Point mutations in a minibinder against 7-carboxy-7-deazaguanine synthase

Target, 7-carboxy-7-deazaguanine synthase from Thermoplasmata: MKVVEHFLSLQGEGLMIGRLTYFIRTAGCSLRCAWCDTAWSRRFDQGEEMSVSQILALVKDVRNVCVTGGEPLEQEEMPKLLQALADAGKTVVLETNGSMDISVVPHSENIIISMDIKCPSSGMQDRMYLGNMLSLTAKDQLKFVIADRQDLDYAENFIREHPTDANVIFSAVGGLDIRTLAEEVVSKGLDVRVLPQLHKLIWGDKKGV

Starting minibinder, 76 residues: MKKTVKKLMKILKKTVKNKKIRKKAEKFVKKVGKTAATIKDEKDGARFLLRKTFKLLHNNGVDTEEAVKLMARLLQ

Co-folded model of the target and the binder:
Amino acid sequence: MKVVEHFLSLQGEGLMIGRLTYFIRTAGCSLRCAWCDTAWSRRFDQGEEMSVSQILALVKDVRNVCVTGGEPLEQEEMPKLLQALADAGKTVVLETNGSMDISVVPHSENIIISMDIKCPSSGMQDRMYLGNMLSLTAKDQLKFVIADRQDLDYAENFIREHPTDANVIFSAVGGLDIRTLAEEVVSKGLDVRVLPQLHKLIWGDKKGV
Amino acid sequence: MKKTVKKLMKILKKTVKNKKIRKKAEKFVKKVGKTAATIKDEKDGARFLLRKTFKLLHNNGVDTEEAVKLMARLLQ
């Protein structure tokens, strides 16, 4: 599969925030989200070809692995990699944009799906495969990237209309202050997590961290 | 599983307007419901059935937005 970068760092997002984590970033994404932090990774014709065995060797000495990209599910061998990582006893976070059918992901307590729901400000809200809501379980994460009130209202309506066992997470982007987001969540009494992007607080926009 | 199949049949009748596709989906649900009943965890069996049914409707061009909302409630 095509890997554009890999590195050891801290998980900056989601339920595993702050944990020592090995990141595997795959090449290629069919979406063009306005708030994409990794737009440089969208091209399918980049990165190094790496086998499942080679990736397992990279993560040999770490407990936590984050598989991200682009869109990792564009890689045909991704289910095989996820199963191999789980079989090796790794805690795996799969970050996916929600446009592809996640039912291909192996069923394992060691594999946490972190699925985005694209809000209106992303320009990609109509690209979501809604059937994915039927695949998420209590270990999984449902992430909304919130740029403004329109996004917040959309996310609020979405979680009301699509009940889920997954952990719902709101994060601020596009210059929205996380304080402002937190105050809106508290004021409205929303039962969601408001989480920072910890890696941005620590390292800013530095790549490979 | 019998309760999940019954509720899903009601959802299909409510949300799938095309009679040919609805009858195809109802037949599919009966067949796949038997397989789902063999899954040890009842909630996993329901999830399996609902995922497969949604995919059938989606692949047949059905507007699935209302159906998926109602199906998700069955998993709660």

The site on the target comprised a largely nonpolar patch (Y129, L130, G131 and L134) and a more polar border that included D101, S103, T137 and the stretch from E161 to D165. The binder faced it with helices 3 and 4. All structures and effects on binding below are a prediction model's estimates, presumably sensible but not measured. Each design was made from, and compared with, the best one so far, called the working design.

The first design carried K69L in binder helix 4, where the lysine had rested against target E161 and H162 and formed a salt bridge with E161. Predicted affinity was lower. Leucine still touched E161, but the charge pairing and the H162 contact were gone, which probably explained the loss.

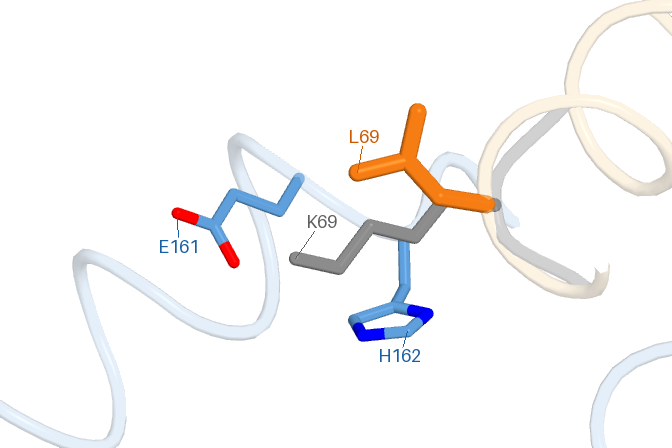
Binder mutation K69L beside target E161 and H162, with the old side chain in gray, the new one in orange and target residues in blue. Throughout, dashed lines are the polar contacts of just the one model drawn; some don't hold up in repeat predictions, and the text doesn't count them.

L50R replaced a helix 3 leucine that only grazed target L134. The modelled interaction got weaker. Arginine lay against L134 and hydrogen-bonded to its backbone, but binder K43, R47 and L75 lost their respective contacts with target D165, T137 and L134. The local gain apparently did not repay the disruption elsewhere.

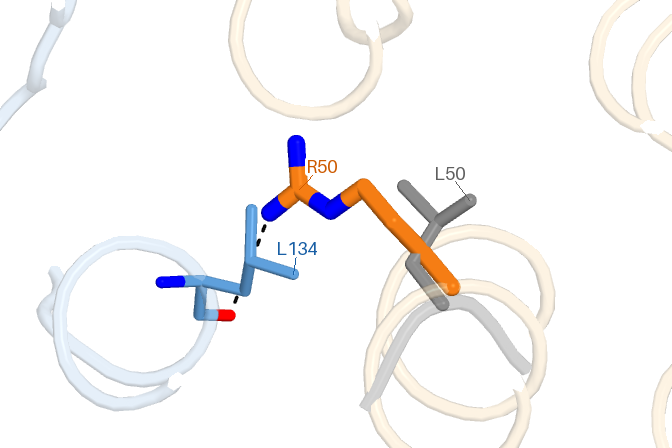
Binder mutation L50R with target L134.

In helix 3, R51K exchanged an arginine lying against target S103 for lysine. This design ranked far lower. The binder could no longer be placed reliably on the target, suggesting that positive charge alone did not substitute for arginine's reach or its flat guanidinium group.

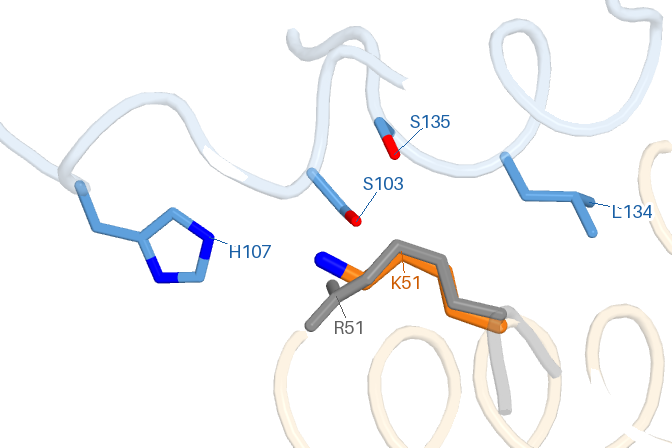
Binder mutation R51K with target S103, H107, L134 and S135.

R47Y put an aromatic ring in place of the helix 3 arginine that contacted target T137. Predicted affinity fell sharply. No dependable binding geometry emerged, so contacts could not show what went amiss.

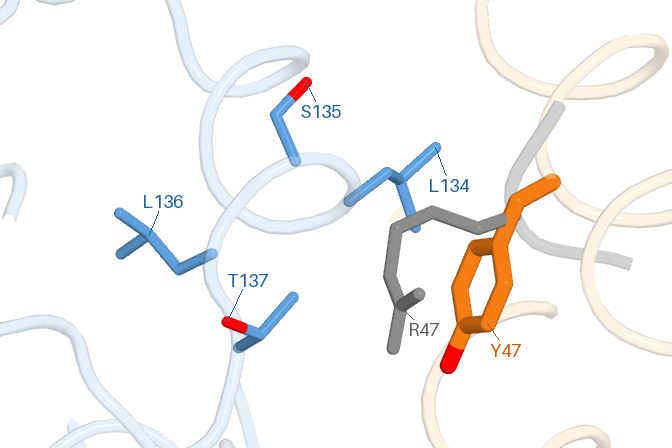
Binder mutation R47Y near target L134, S135, L136 and T137.

Binder H58, further along helix 3, sat against target Y129 and was mutated in H58F. The change was expected to hurt considerably, and the arrangement of the complex became uncertain. Phenylalanine keeps a ring but lacks histidine's polar nitrogens, so polarity or the smaller ring may have mattered.

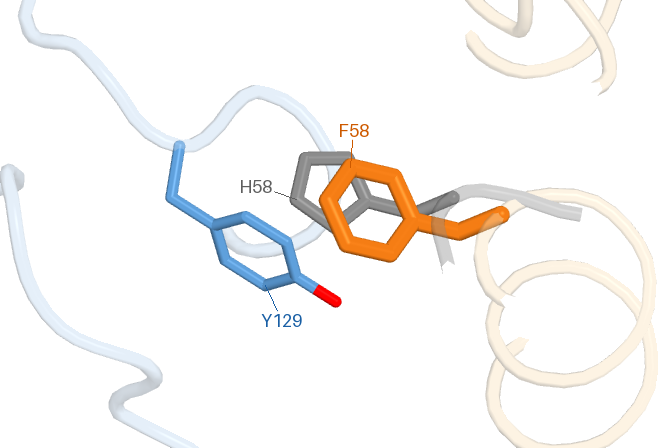
Binder mutation H58F with target Y129.

F54S removed the helix 3 ring that covered target Y129, L130, G131 and L134. Predicted affinity was essentially unchanged, and the mutation was not kept. Serine only brushed Y129, G131 and L134, while binder E65 settled against target L130. That contact may have offered some compensation, but the ring seemed less essential than its central position implied.

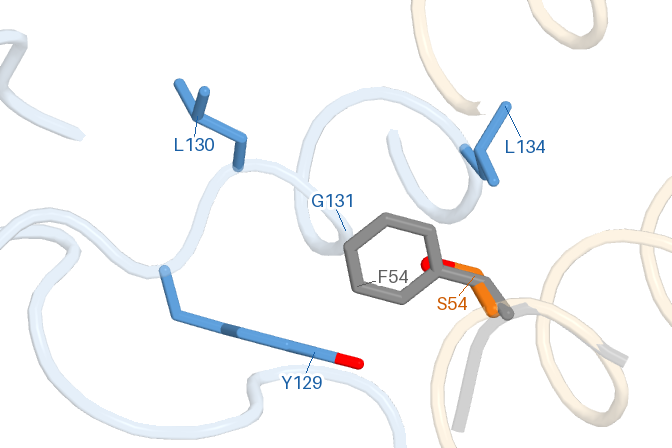
Binder mutation F54S with target Y129, L130, G131 and L134.

R51E reversed the charge of the binder arginine next to target S103. The modelled interaction was much weaker, with no trustworthy placement of the binder. Since lysine had also fared badly, the loss of arginine's particular shape and hydrogen-bonding capacity was a likelier shared cause than charge alone.

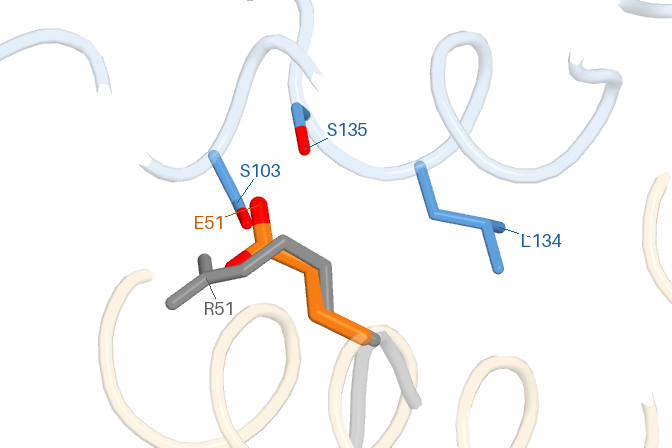
Binder mutation R51E laid onto the earlier design's pose, with target S103, L134 and S135.

With R47V, the binder arginine touching target T137 became a short, branched valine. The design ranked far lower, and its binding mode was unresolved. Neither a large ring nor a small nonpolar group had replaced this arginine, pointing to a need for length, charge or both.

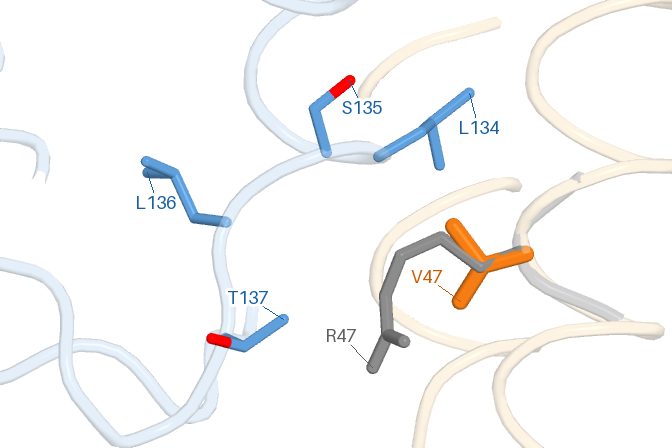
Binder mutation R47V superimposed on the earlier design's pose, with target L134, S135, L136 and T137.

N18D altered a binder loop residue that had no lasting contact with the target. Predicted affinity was higher, and this replaced the starting sequence as the working design. Aspartate also stayed clear of the target, so its contacts did not explain the gain; an effect on the binder's own loop was one possibility.

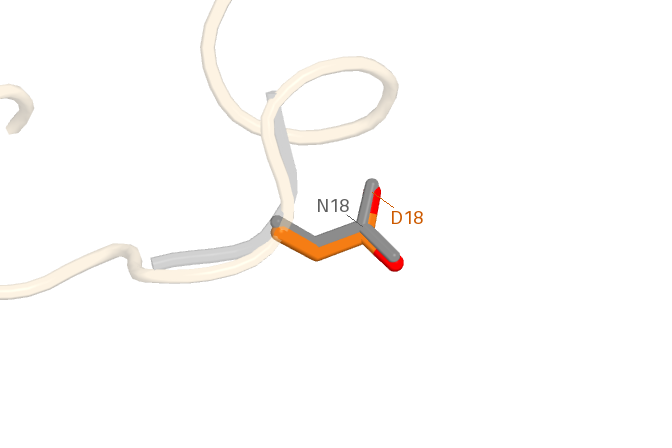
Binder mutation N18D, with no target residue close enough to be drawn.

In this working design, binder R47 both touched target T137 and formed a salt bridge with target D165. Mutating it in R47Q was expected to hurt badly. Glutamine instead hydrogen-bonded to the backbone of target L134 and L136, and binder A72 lost contact with target H162. As with tyrosine and valine, the absence of a long cationic side chain was the probable cause.

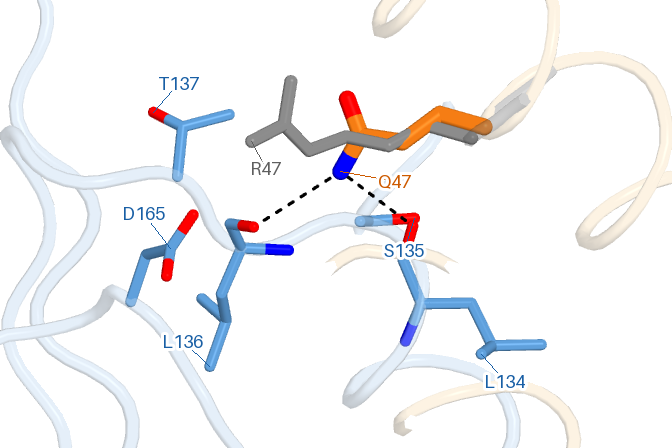
Binder mutation R47Q with target L134, S135, L136, T137 and D165.

M71V shortened a helix 4 methionine that leaned on target L134. Predicted affinity was far lower, and the complex could not be modelled with confidence. Valine may have been too short to reach L134, and its branching near the backbone is also less suited to a helix.

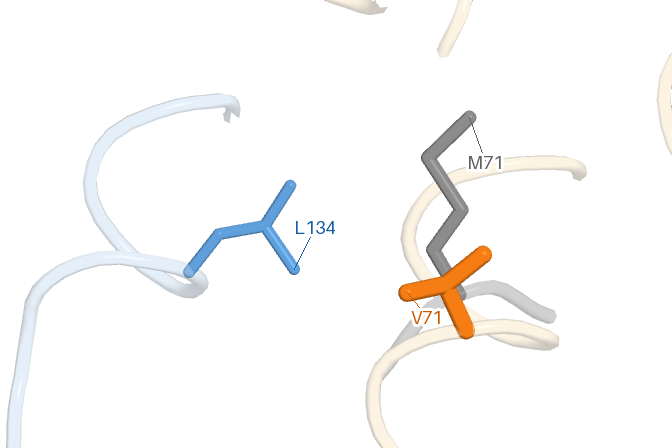
Binder mutation M71V with target L134.

E65S replaced a helix 4 glutamate in marginal contact with target L130. The modelled interaction got stronger, and the mutation joined N18D in the working design. Serine touched L130 just as lightly, leaving no clear explanation in the contacts. Removing a charge beside a nonpolar patch may have helped.

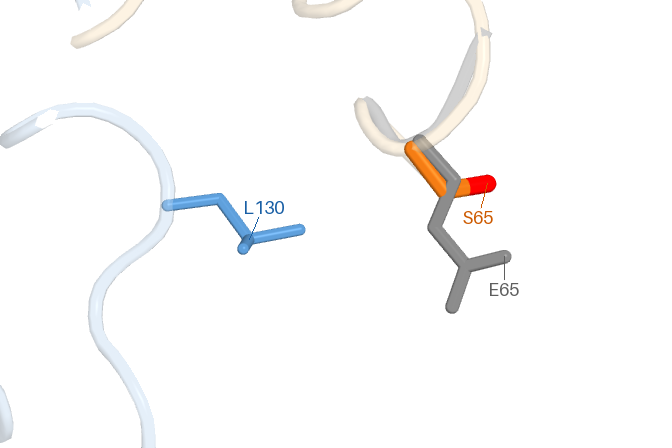
Binder mutation E65S with target L130.

F54N substituted a polar amide for the binder ring spanning target Y129, L130, G131 and L134. It ranked about level with the working design and was not retained. Asparagine hydrogen-bonded to Y129 and still met L134, while binder V68 lost its L134 contact. The new bond may have roughly offset the reduced packing.

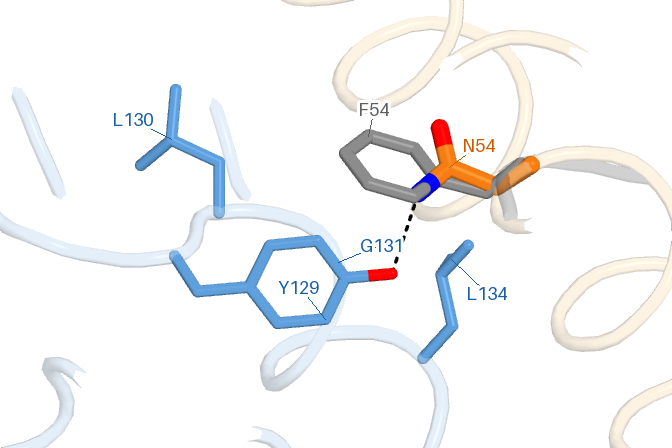
Binder mutation F54N with target Y129, L130, G131 and L134.

F54Y added a hydroxyl to the same binder ring over the same target patch. Predicted affinity rose, and the mutation was carried forward with N18D and E65S. Tyrosine preserved the contacts with target Y129, L130, G131 and L134. No new hydrogen bond appeared, so the reason was uncertain, although a polar tip may have suited the patch's edge.

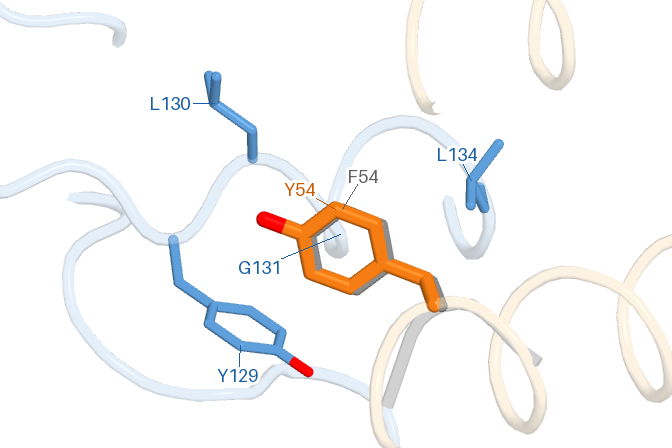
Binder mutation F54Y with target Y129, L130, G131 and L134.

K55I placed isoleucine where a helix 3 lysine had formed a salt bridge with target D101. This design ranked far below the working design and gave no reliable docked structure. A nonpolar side chain cannot pair with aspartate, which plausibly accounted for the drop.

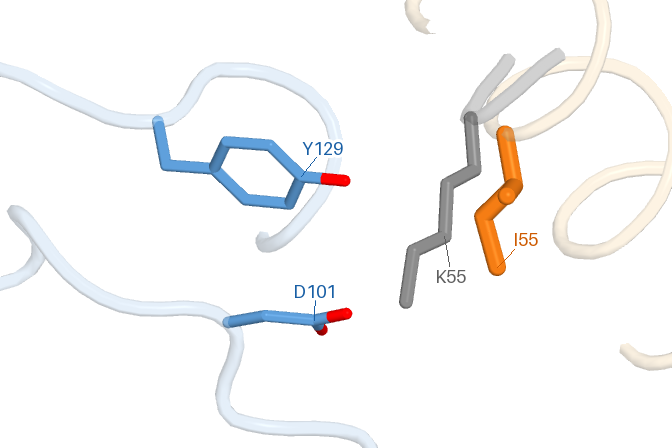
Binder mutation K55I with target D101 and Y129.

K55V swapped that same partner of target D101 for the smaller valine. The modelled interaction again became much weaker. Valine made only glancing contact with target Y129, and binder V68 came away from target L134. Both mutations implicated the missing salt bridge, though both also put a β-branched residue into a helix.

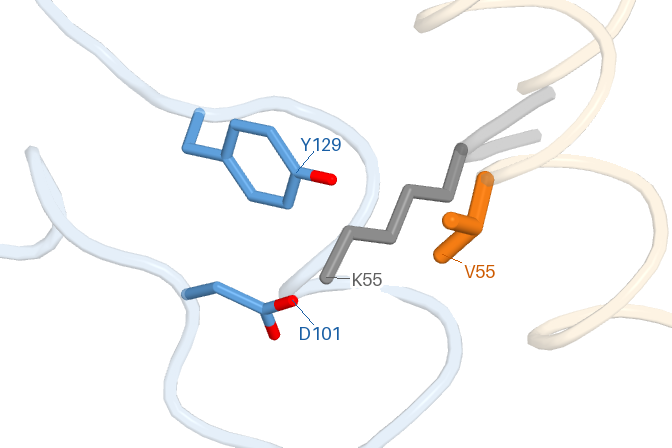
Binder mutation K55V with target D101 and Y129.

K43D changed the helix 3 lysine that paired with target D165. Predicted affinity dropped steeply. Aspartate made no persistent target contact, and the lost salt bridge, perhaps compounded by repulsion from D165, was the likely reason.

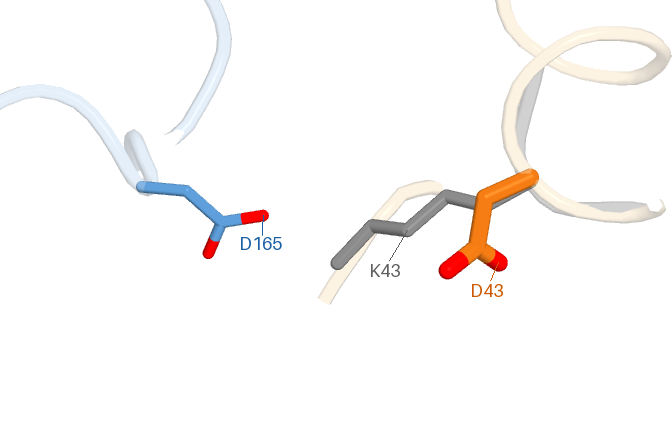
Binder mutation K43D with target D165.

A72L enlarged a helix 4 alanine that sat against target H162. It was expected neither to help nor to hurt, and alanine stayed. Leucine reached target M133 and L134 as well as H162, and binder L50 gained contact with L134 while binder L75 lost it. Packing around L134 seemed to have been redistributed rather than improved.

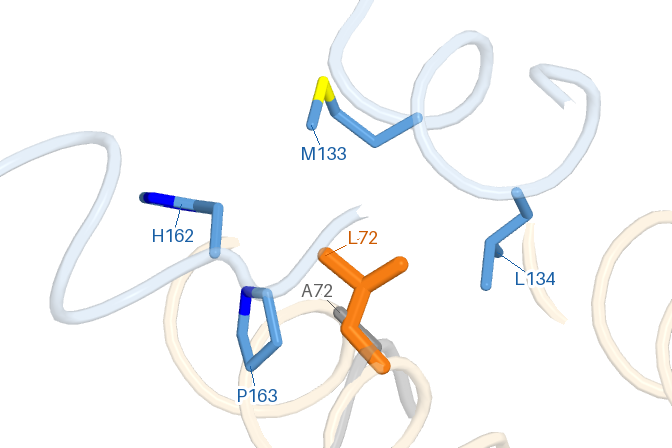
Binder mutation A72L with target M133, L134, H162 and P163.

The best design overall combined N18D, E65S and F54Y. It ranked far higher than the starting binder, and its interface was predicted with confidence.

Final sequence: MKKTVKKLMKILKKTVKDKKIRKKAEKFVKKVGKTAATIKDEKDGARFLLRKTYKLLHNNGVDTSEAVKLMARLLQ

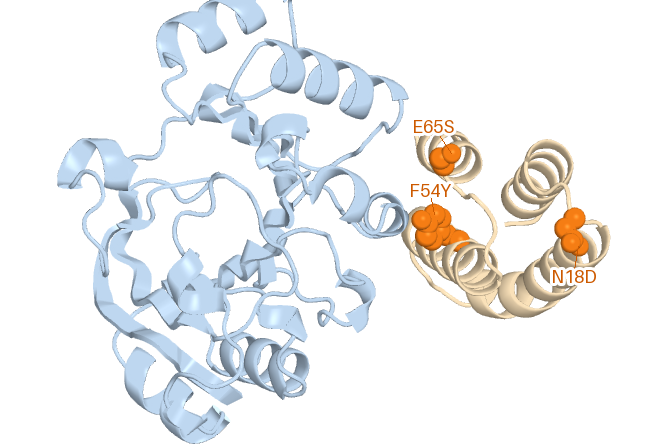
The whole final complex, with the target in pale blue, the binder in pale orange and side chains that differ from the start as orange spheres.

The predictions favored a binder that covered the target's nonpolar patch and met the surrounding acids with long, positively charged side chains. Binder K43 and R47 paired with target D165, K55 with D101, and K69 with E161. Every replacement tried at these positions lowered predicted affinity, most severely at 43, 47 and 55. Arginine was also preferred at binder position 51, although it was not among the main final contacts, and histidine was preferred to phenylalanine at 58, beside target Y129.

At the centre, binder Y54, V68, M71 and L75 gathered around target L134. The predictions favored methionine over valine at 71 and tyrosine at 54, where small polar residues were nonetheless tolerated. Outside the main contacts, they preferred serine at binder position 65 and aspartate at 18, for reasons that remained unclear. They argued against trading salt bridges for nonpolar residues, placing an acid opposite target D165, or gaining backbone hydrogen bonds at the expense of existing contacts, and extra bulk at binder position 72 brought no expected benefit.